# Tuning an antibody against a plasmid stabilization protein

The target is a plasmid stabilization protein from Pseudomonadota: MRHFFSAEALSDLQRLHDFIAQENPAAASHVARELLDGISGLRRFPRMGKRVVIAPEQQAPDEIRDWLTGNYIVRYLILDDRIIILRIWHGKEDRG

The starting antibody Fv, with heavy (HC) and light (LC) chains each numbered sequentially: VH: QVQLQESGPGLVAPSQSLSITCTVSGFDLEDYDVNWVRQPPGKGLEWLGMIDLESKTYYNSALKSRLSISKDNSKSQVFLKMNSLHTDDTARYYCARDWFIILDYWGQGTTVTVSS VL: DIVLTQSPASLSASVGETVTITCRASGNVAKILAWYQQKQGKSPQLLVYYATFLADGVPSRFSGSGSGTQYSLKINSLQPDDFGSYYCQHDDDGITFGGGTKLEIK

The predicted pose of the binder on its target:
């Protein structure tokens, strides 16, 4: 099973990286590597993310999932032969 | 520490078959894909194919009829076989770990010379 | 099939100079593009992935840029250790490499 990024997910990743890189480029590279390594695990256990809830008592297709890692949410699509990363967000607006 | 090491025959006659073994350490083949890439002397890189963590294989369409990739997870080994060799198959052969469709760790490569 | 065309095929530059190597794709590769460095007699090493991300441990004097069909690798303040060949790479149900750029340092 292979994995690919949507255009939106690559843009999300770039935005998150650039935010950190303004202060510390080496830290940005390290965080990007750790995030992508975590996303790799979805290939071995593609259904470990949670089903997306569209509305109360309504869920998105089982093939669309959210996986939480550290401060990030990764939304992805499971296909027969690949995983497509749809979006990446910072998980919380309040950083304490 | 992630390492990949290729072991191959060195010299092979035309029309025969090539077999190369990639032995990996520092990661499990159940977690990562492995790619095969070759480089003829003085020339660029050419992708041959890959085997994913579930043992599904993908090949360069120009070479697909001559290639076979397999692995043994318990031995940490990936195998490349190429049939019907030509002198143009003379190259350095690499295995490389796939990280998000990018080759982050490469073996040192093994040189295979196809000559009568 | 996507074809990657690198330019220049070779270049010479002095230590301390800034150089730019380009990779043009025959179709939109949507930033699914990596750069590798291969020093003489060595295996390739990843420098840049997804067009702009530096691989872990790569000096910040390297940078990647581009979108669509046009991509570049820039090396600021060239060092003697930067001598070698550089390859771009795309993956679309199979890996394609550019033809390479040989960087010679005076």
């Amino acid at each position: 099973m292979r994995h690919f990024f949507s255009a939106e997910a690559l843009s999300d990743l770039q935005r998150l990286h650039d935010f950190i890189a303004q202060e510390n480029p080496a830290a940005a590279s390290h965080v990007a590597r750790e995030l992508l390594d975590g996303i790799s695990g979805l290939r071995r256990f593609p259904r470990m993310g949670k089903r997306v809830v569209i509305a109360p008592e309504q869920q998105a297709p089982d093939e669309i999932r959210d996986w939480l890692t550290g401060n990030y949410i990764v939304r992805y699509l499971i296909l027969d032969d690949r995983i497509i990363i749809l979006r990446i967000w910072h998980g919380k607006e309040d950083r304490g | 520490q992630v390492q990949l090491q290729e072991s191959g025959p060195g010299l092979v006659a035309p029309s025969q078959s090539l077999s190369i073994t990639c032995t990996v350490s520092g990661f499990d083949l159940e977690d990562y894909d492995v790619n095969w890439v070759r480089q003829p002397p003085g020339k660029g890189l050419e992708w041959l194919g890959m085997i994913d963590l579930e043992s599904k294989t993908y090949y360069n369409s120009a070479l697909k009829s001559r290639l076979s990739i397999s692995k043994d997870n318990s031995k940490s080994q990936v195998f490349l076989k190429m049939n019907s060799l030509h002198t143009d198959d003379t190259a350095r052969y690499y295995c490389a770990r796939d990280w998000f469709i990018i080759l982050d760790y490469w073996g040192q490569g093994t040189t295979v010379t196809v000559s009568s | 099939d996507i074809v990657l065309t690198q330019s220049p095929a070779s270049l010479s530059a002095s230590v301390g100079e800034t150089v730019t190597i380009t990779c043009r794709a025959s179709g939109n590769v949507a930033k699914i593009l990596a750069w590798y460095q291969q020093k003489q007699g060595k295996s390739p090493q990843l420098l840049v992935y997804y067009a702009t991300f530096l691989a872990d441990g790569v000096p910040s004097r390297f940078s990647g840029s581009g979108s669509g069909t046009q991509y570049s690798l820039k090396i600021n303040s060239l060092q003697p250790d930067d001598f070698g060949s550089y390859y771009c790479q795309h993956d679309d149900d199979g890996i394609t490499f550019g033809g390479g750029t040989k960087l010679e340092i005076k």

Every structure and outcome here comes from computation, and none has been measured.

1. True or false: with HC Phe100Asp and LC Asp93Tyr, is the antibody predicted to bind less tightly than the starting design? False; it is predicted to bind more tightly. In CDR-H3, Phe100 lay against target His3, Phe5, Leu36, Ile39 and Ser40, whereas Asp100 touches and hydrogen-bonds to His3. In CDR-L3, Tyr93 trades a salt bridge with target Arg82 for a hydrogen bond and adds packing on Phe4. HC Asp33 and Met50 also pick up target Arg2. Neither mutation can take sole credit, and together they become the template.

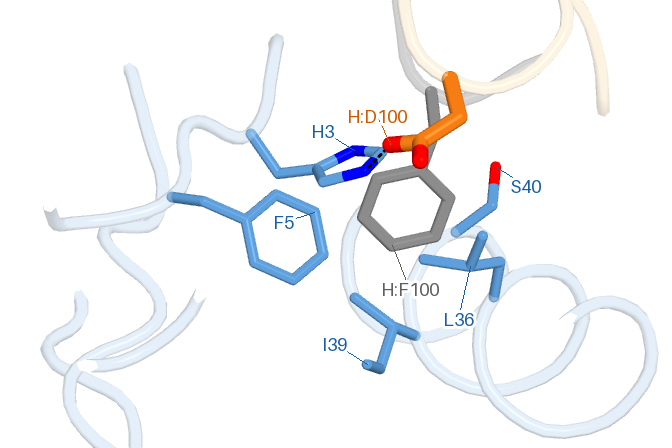
HC Phe100Asp, with the old side chain in gray, the new one in orange, and target His3, Phe5, Leu36, Ile39 and Ser40 in blue. Only one of the repeated predictions is pictured each time, with dashes for its possible hydrogen bonds; the text counts only contacts that most of the models share.

2. If we swap in HC Asp31Leu and Asp33Arg, does the modelled hold on the target change? Yes, it loosens. Leu31 in CDR-H1 keeps a backbone hydrogen bond to target Arg43 but only rests against Arg44, where aspartate made a salt bridge. HC Asp33 paired with target Arg2 and Arg43; its replacement puts a positive charge beside Arg2, which also loses HC Met50 and Asp98. Repulsion is a likely contributor, and the template stays.

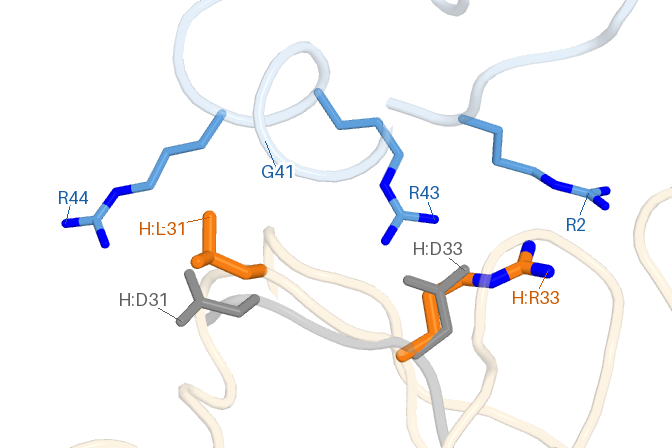
HC Asp31Leu and Asp33Arg beside target Arg2, Arg43 and Arg44.

3. Do HC Tyr58Leu and LC Phe53Tyr compromise predicted binding? Yes, severely. HC Tyr58 in CDR-H2 had no lasting contact with the target, while LC Phe53 in CDR-L2 sat against the helix bearing target Leu13, Gln14 and His17. The mutant cannot be placed reliably on the target, so there are no new contacts to inspect. Both mutations are dropped.

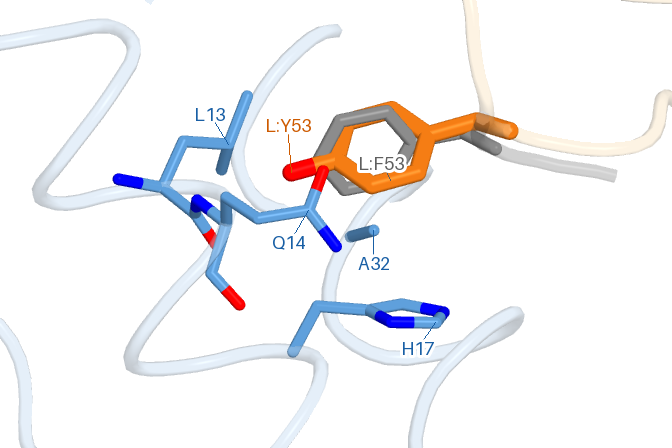
LC Phe53Tyr with target Leu13, Gln14, His17 and Ala32.

4. Would we expect better or worse binding after HC Asp98Phe and Ile101Gly? Neither; it should be similar. In CDR-H3, Phe98 replaces a salt bridge to target Arg2 with packing, and Gly101 gives up a faint touch on Arg2 and His3. HC Asp33 and Met50 lose Arg2 too. An aromatic ring can lie favorably against arginine, which may offset the losses. We keep the template.

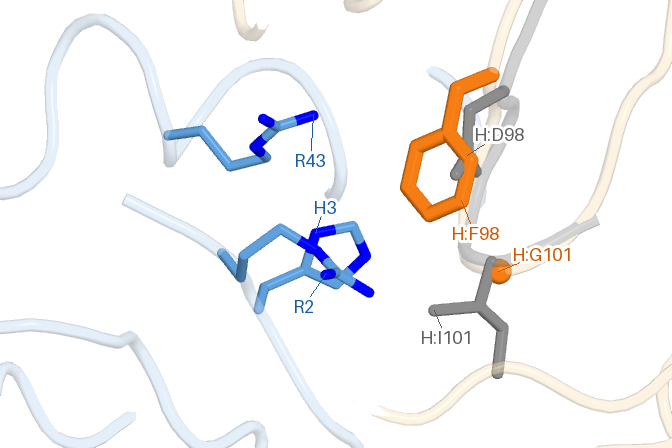
HC Asp98Phe and Ile101Gly near target Arg2, His3 and Arg43.

5. True or false: is LC Phe53Tyr alone predicted to bind less tightly than the template? True, and by a wide margin. The fit against target Leu13, Gln14 and His17 gives way to no dependable binding position. One added hydroxyl is thus enough to produce the setback seen in design 3, perhaps because this ring's surroundings accommodate a polar tip poorly. Phe53 stays.

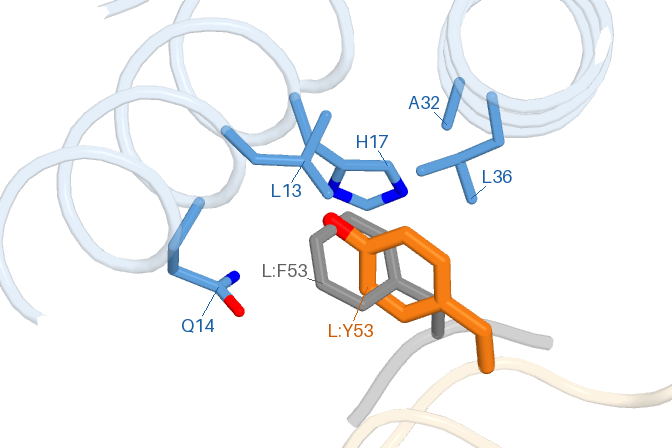
LC Phe53Tyr among target Leu13, Gln14, His17, Ala32 and Leu36.

6. If we pair LC Phe53Tyr with LC Asp56Leu, does the predicted grip differ from the template's? Yes, it is much weaker. Asp56, also in CDR-L2, rested against target Arg33, but the model again settles on no trustworthy complex. Leucine does not rescue the tyrosine, and its own effect cannot be read here. Neither is kept.

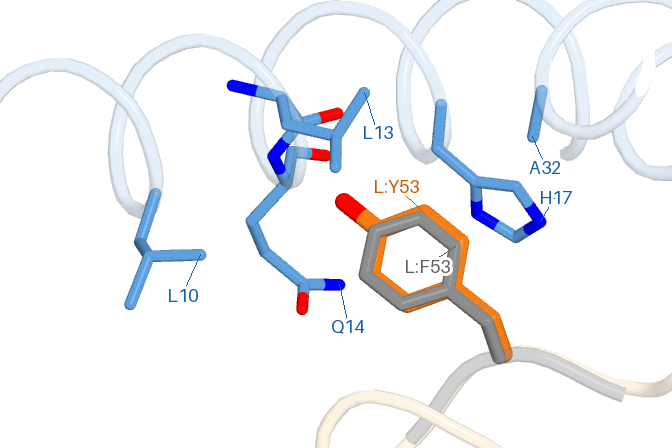
LC Phe53Tyr with target Leu10, Leu13, Gln14, His17 and Ala32.

7. Does HC Asp52Leu compromise binding in the model? It doesn't; it strengthens it. Asp52 in CDR-H2 hydrogen-bonded to the backbone of target Met1, while leucine only grazes Arg2 and Arg43. The gains appear elsewhere: HC Ile101 meets target Phe4, LC Asp92 forms a salt bridge with Arg82, and LC Tyr93 hydrogen-bonds to the Arg2 backbone. Releasing Met1 may let the target's first strand settle more snugly. This is the new template.

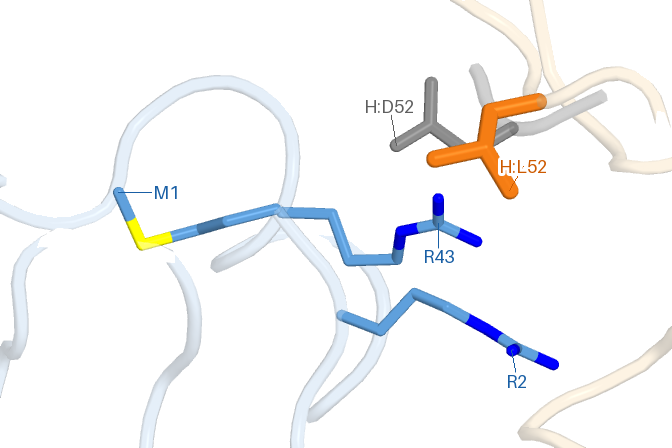
HC Asp52Leu near target Met1, Arg2 and Arg43.

8. Would HC Asp31Glu with LC Tyr93Phe be expected to bind better or worse? Neither, by the look of it. The longer Glu31 loses the salt bridge to target Arg44 and just brushes it. Phe93 still nestles against target Arg2, Phe4, Asp81 and Arg82, but has no hydroxyl to bond with the Arg2 and Asp81 backbones. The ring's packing seems to matter more than these polar links. The template is unchanged.

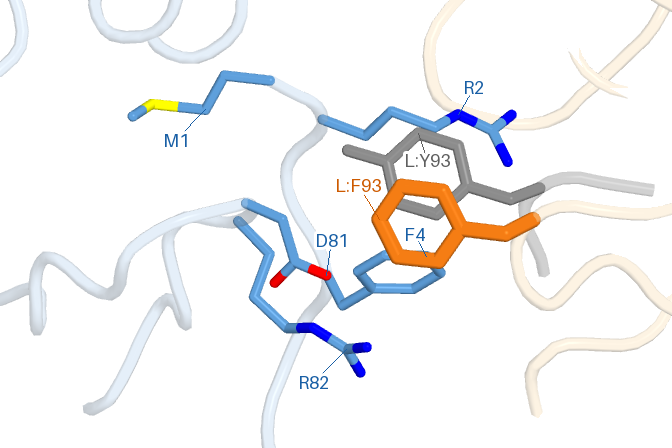
LC Tyr93Phe with target Met1, Arg2, Phe4, Asp81 and Arg82.

9. True or false: do HC Leu53Ile and Asp100Asn lower the predicted affinity? False; they raise it. Ile53 in CDR-H2 leans on target Arg43 just as leucine did. Asn100 keeps the hydrogen bond to target His3, adds one to Ser40 and touches Leu36, while LC Asp56 gains a salt bridge to target Arg33. An amide can both donate and accept hydrogen bonds, which plausibly suits this spot, though the mutations are not tested separately. Both enter the template.

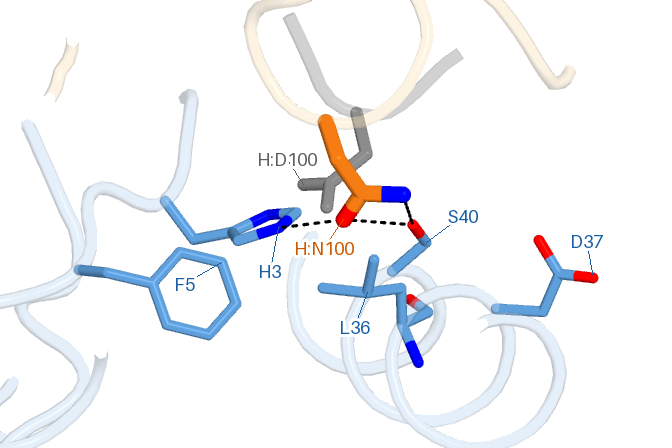
HC Asp100Asn with target His3, Phe5, Leu36, Asp37 and Ser40.

10. If we put LC Phe53Tyr into this template, does its computed hold change? Yes, it loses hold. This time the complex can be inspected: Tyr53 keeps target Leu13, reaches Ala32 and hydrogen-bonds to the Gln14 backbone. However, it no longer packs against Gln14 or His17, and LC Thr52 loses its hydrogen bond to Gln14. Satisfying the hydroxyl appears to pull the ring out of a better seat, so we retain Phe53.

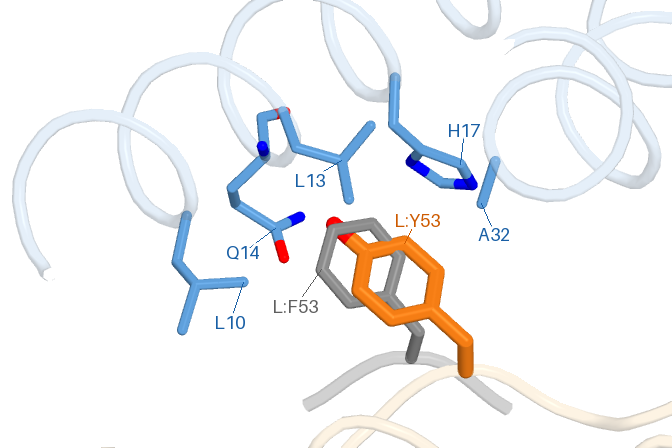
LC Phe53Tyr against target Leu10, Leu13, Gln14, His17 and Ala32.

11. Does LC Asp56Tyr compromise the expected binding? No, it remains intact. The salt bridge to target Arg33 becomes packing between ring and arginine, apparently an even trade. With nothing gained, the template keeps Asp56.

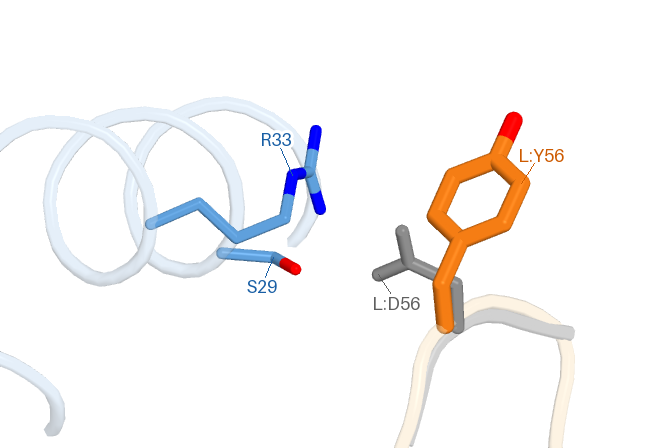
LC Asp56Tyr near target Ser29 and Arg33.

12. Would predicted binding be better or worse after HC Asn100Tyr and LC Thr52Arg? Far worse. Tyr100 presses on target His3, Leu36 and Ser40 and bonds to the Leu36 backbone, but forfeits asparagine's hydrogen bonds to His3 and Ser40. LC Arg52 in CDR-L2 preserves the bond to target Gln14, while LC Tyr49 shifts from Leu36 to Ala32. A bulky ring at HC 100 may disturb the fit, but the arginine could share the blame. Both are discarded.

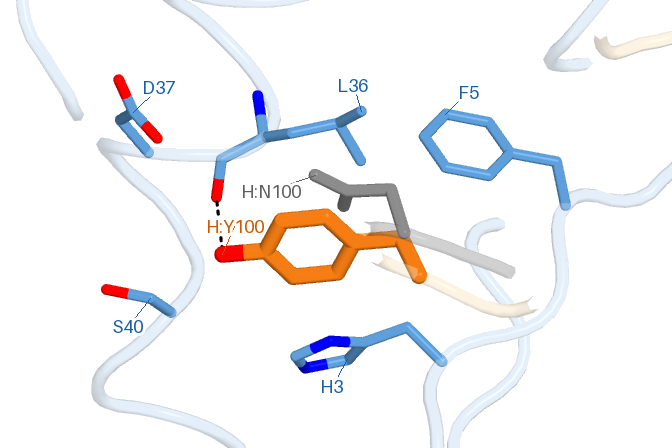
HC Asn100Tyr with target His3, Phe5, Leu36, Asp37 and Ser40.

13. True or false: should HC Leu52Met with LC Phe53Tyr bind less tightly than the template? True, according to the prediction. Met52 keeps the contact that leucine now makes with target Arg2 and extends to Met1. Tyr53 bonds to the backbones of target Leu10 and Gln14, yet again gives up packing on Gln14 and His17. Design 10 suggests that the tyrosine is sufficient to explain the loss. The template stands.

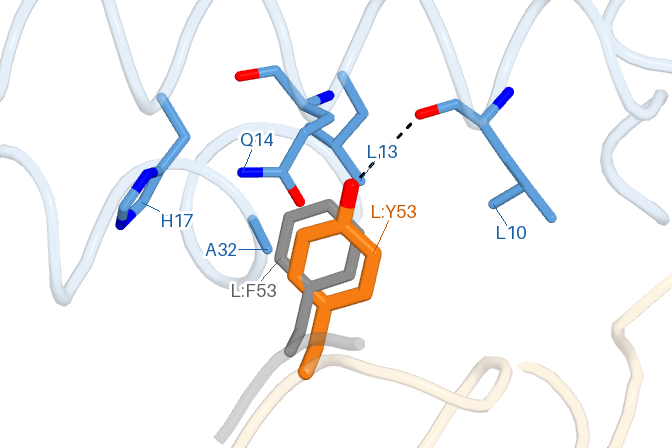
LC Phe53Tyr beside target Leu10, Leu13, Gln14, His17 and Ala32.

14. If we swap in LC Ala30Gly, is the modelled hold any different? Not really. Alanine in CDR-L1 only skims target Leu10, and glycine skims Ala7 and Leu10. A methyl group at the rim probably contributes little, and the mutation is not adopted.

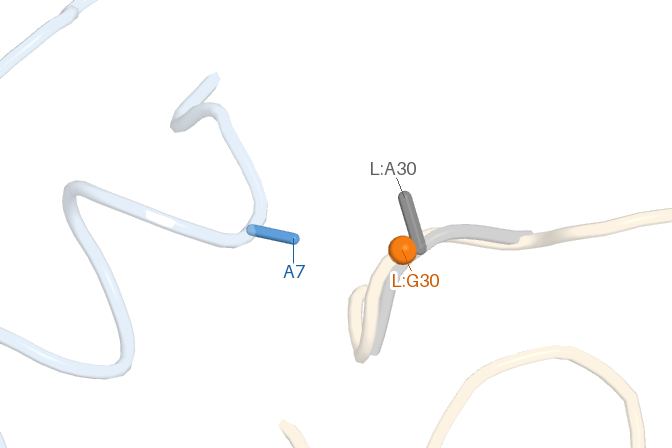
LC Ala30Gly near target Ala7.

15. Do HC Asp98Glu and LC Phe53Thr compromise predicted binding? Yes, they do. Glu98 preserves the salt bridge to target Arg2, but little Thr53 hardly reaches Gln14 and leaves Leu13 and His17 behind. The missing ring is the likelier cause, although the pair is only tested together. We stay with the template.

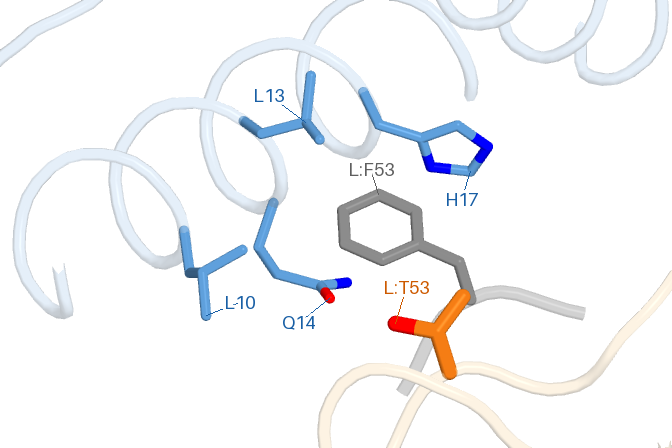
LC Phe53Thr facing target Leu10, Leu13, Gln14 and His17.

16. Would the model have the antibody bind better or worse after HC Met50Glu and Glu54Lys? Worse. In CDR-H2, Glu50 turns packing on target Arg2 into a salt bridge, but HC Asp33 and Asp98 lose theirs to that arginine. Lys54 gives up glutamate's salt bridge to target Arg43 and its bond to the Met1 backbone, and HC Asn100 lets go of Ser40. The new acid may merely compete for Arg2, while lysine is a poor match for a basic patch. Neither is carried forward.

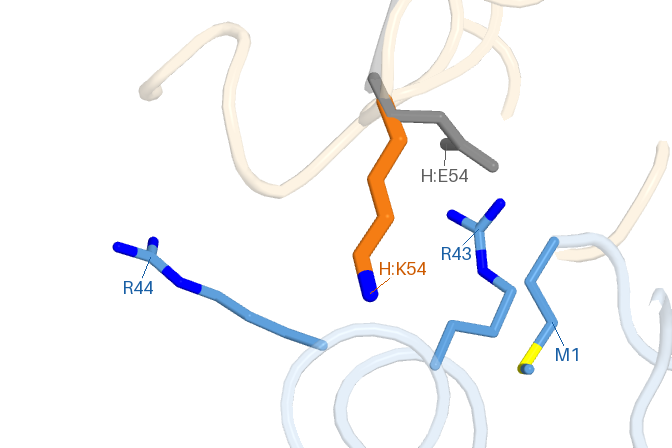
HC Glu54Lys near target Met1, Arg43 and Arg44.

17. True or false: is LC Tyr50Pro predicted to bind less tightly than the template? False; the two are roughly equal. Proline in CDR-L2 keeps target Leu10 but loses Phe5, and LC Tyr49 slips off Leu36. Meanwhile LC Lys31 gains a hydrogen bond to target Ser11 and LC Phe53 reaches Ala32, which may compensate. The template keeps Tyr50.

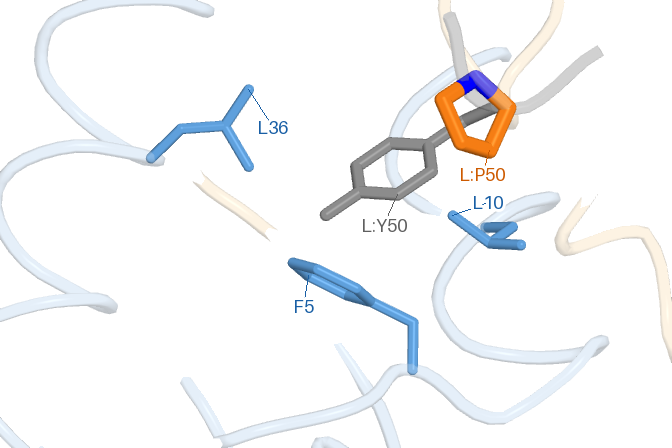
LC Tyr50Pro with target Phe5, Leu10 and Leu36.

The best overall is design 9, which carries HC Asp52Leu, Leu53Ile and Phe100Asn plus LC Asp93Tyr. It has a confidently modelled interface and is predicted to bind far better than the starting antibody.

Its sequence: VH: QVQLQESGPGLVAPSQSLSITCTVSGFDLEDYDVNWVRQPPGKGLEWLGMILIESKTYYNSALKSRLSISKDNSKSQVFLKMNSLHTDDTARYYCARDWNIILDYWGQGTTVTVSS VL: DIVLTQSPASLSASVGETVTITCRASGNVAKILAWYQQKQGKSPQLLVYYATFLADGVPSRFSGSGSGTQYSLKINSLQPDDFGSYYCQHDDYGITFGGGTKLEIK

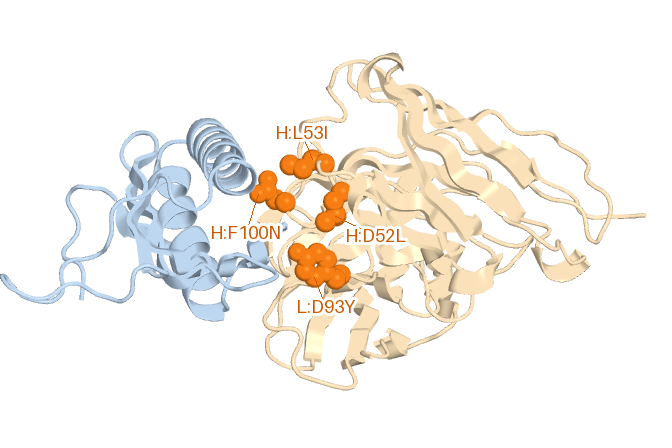
The final complex, with the target in pale blue, the antibody in pale orange and the side chains that differ from the start as orange spheres.

So what does this target want? The predictions favor acids facing its arginines: HC Asp33, Glu54 and Asp98 with LC Asp91 around target Arg2 and Arg43, and LC Asp92 at Arg82. Not every salt bridge is essential, since designs with a ring at HC 98 or LC 56 hold level. Nonpolar HC Met50, Leu52 and Ile53 flank the same arginines, and leucine is preferred to aspartate at HC 52.

On the target's helices, the predictions favor phenylalanine at LC 53, against Leu13, Gln14 and His17, and a small polar side chain at HC 100, where asparagine links His3 to Ser40. HC Trp99, never varied, covers target Arg33, Leu36 and Asp37. An aromatic ring at LC 93 suits the patch around target Phe4 and Arg82, with its hydroxyl apparently optional, while LC 30 and 50 tolerate the substitutions tried.

The clearest thing to avoid is tyrosine at LC 53. On the weaker evidence of paired mutations, the predictions also disfavor threonine there, positive charges at HC 33 or 54, and tyrosine at HC 100 combined with arginine at LC 52.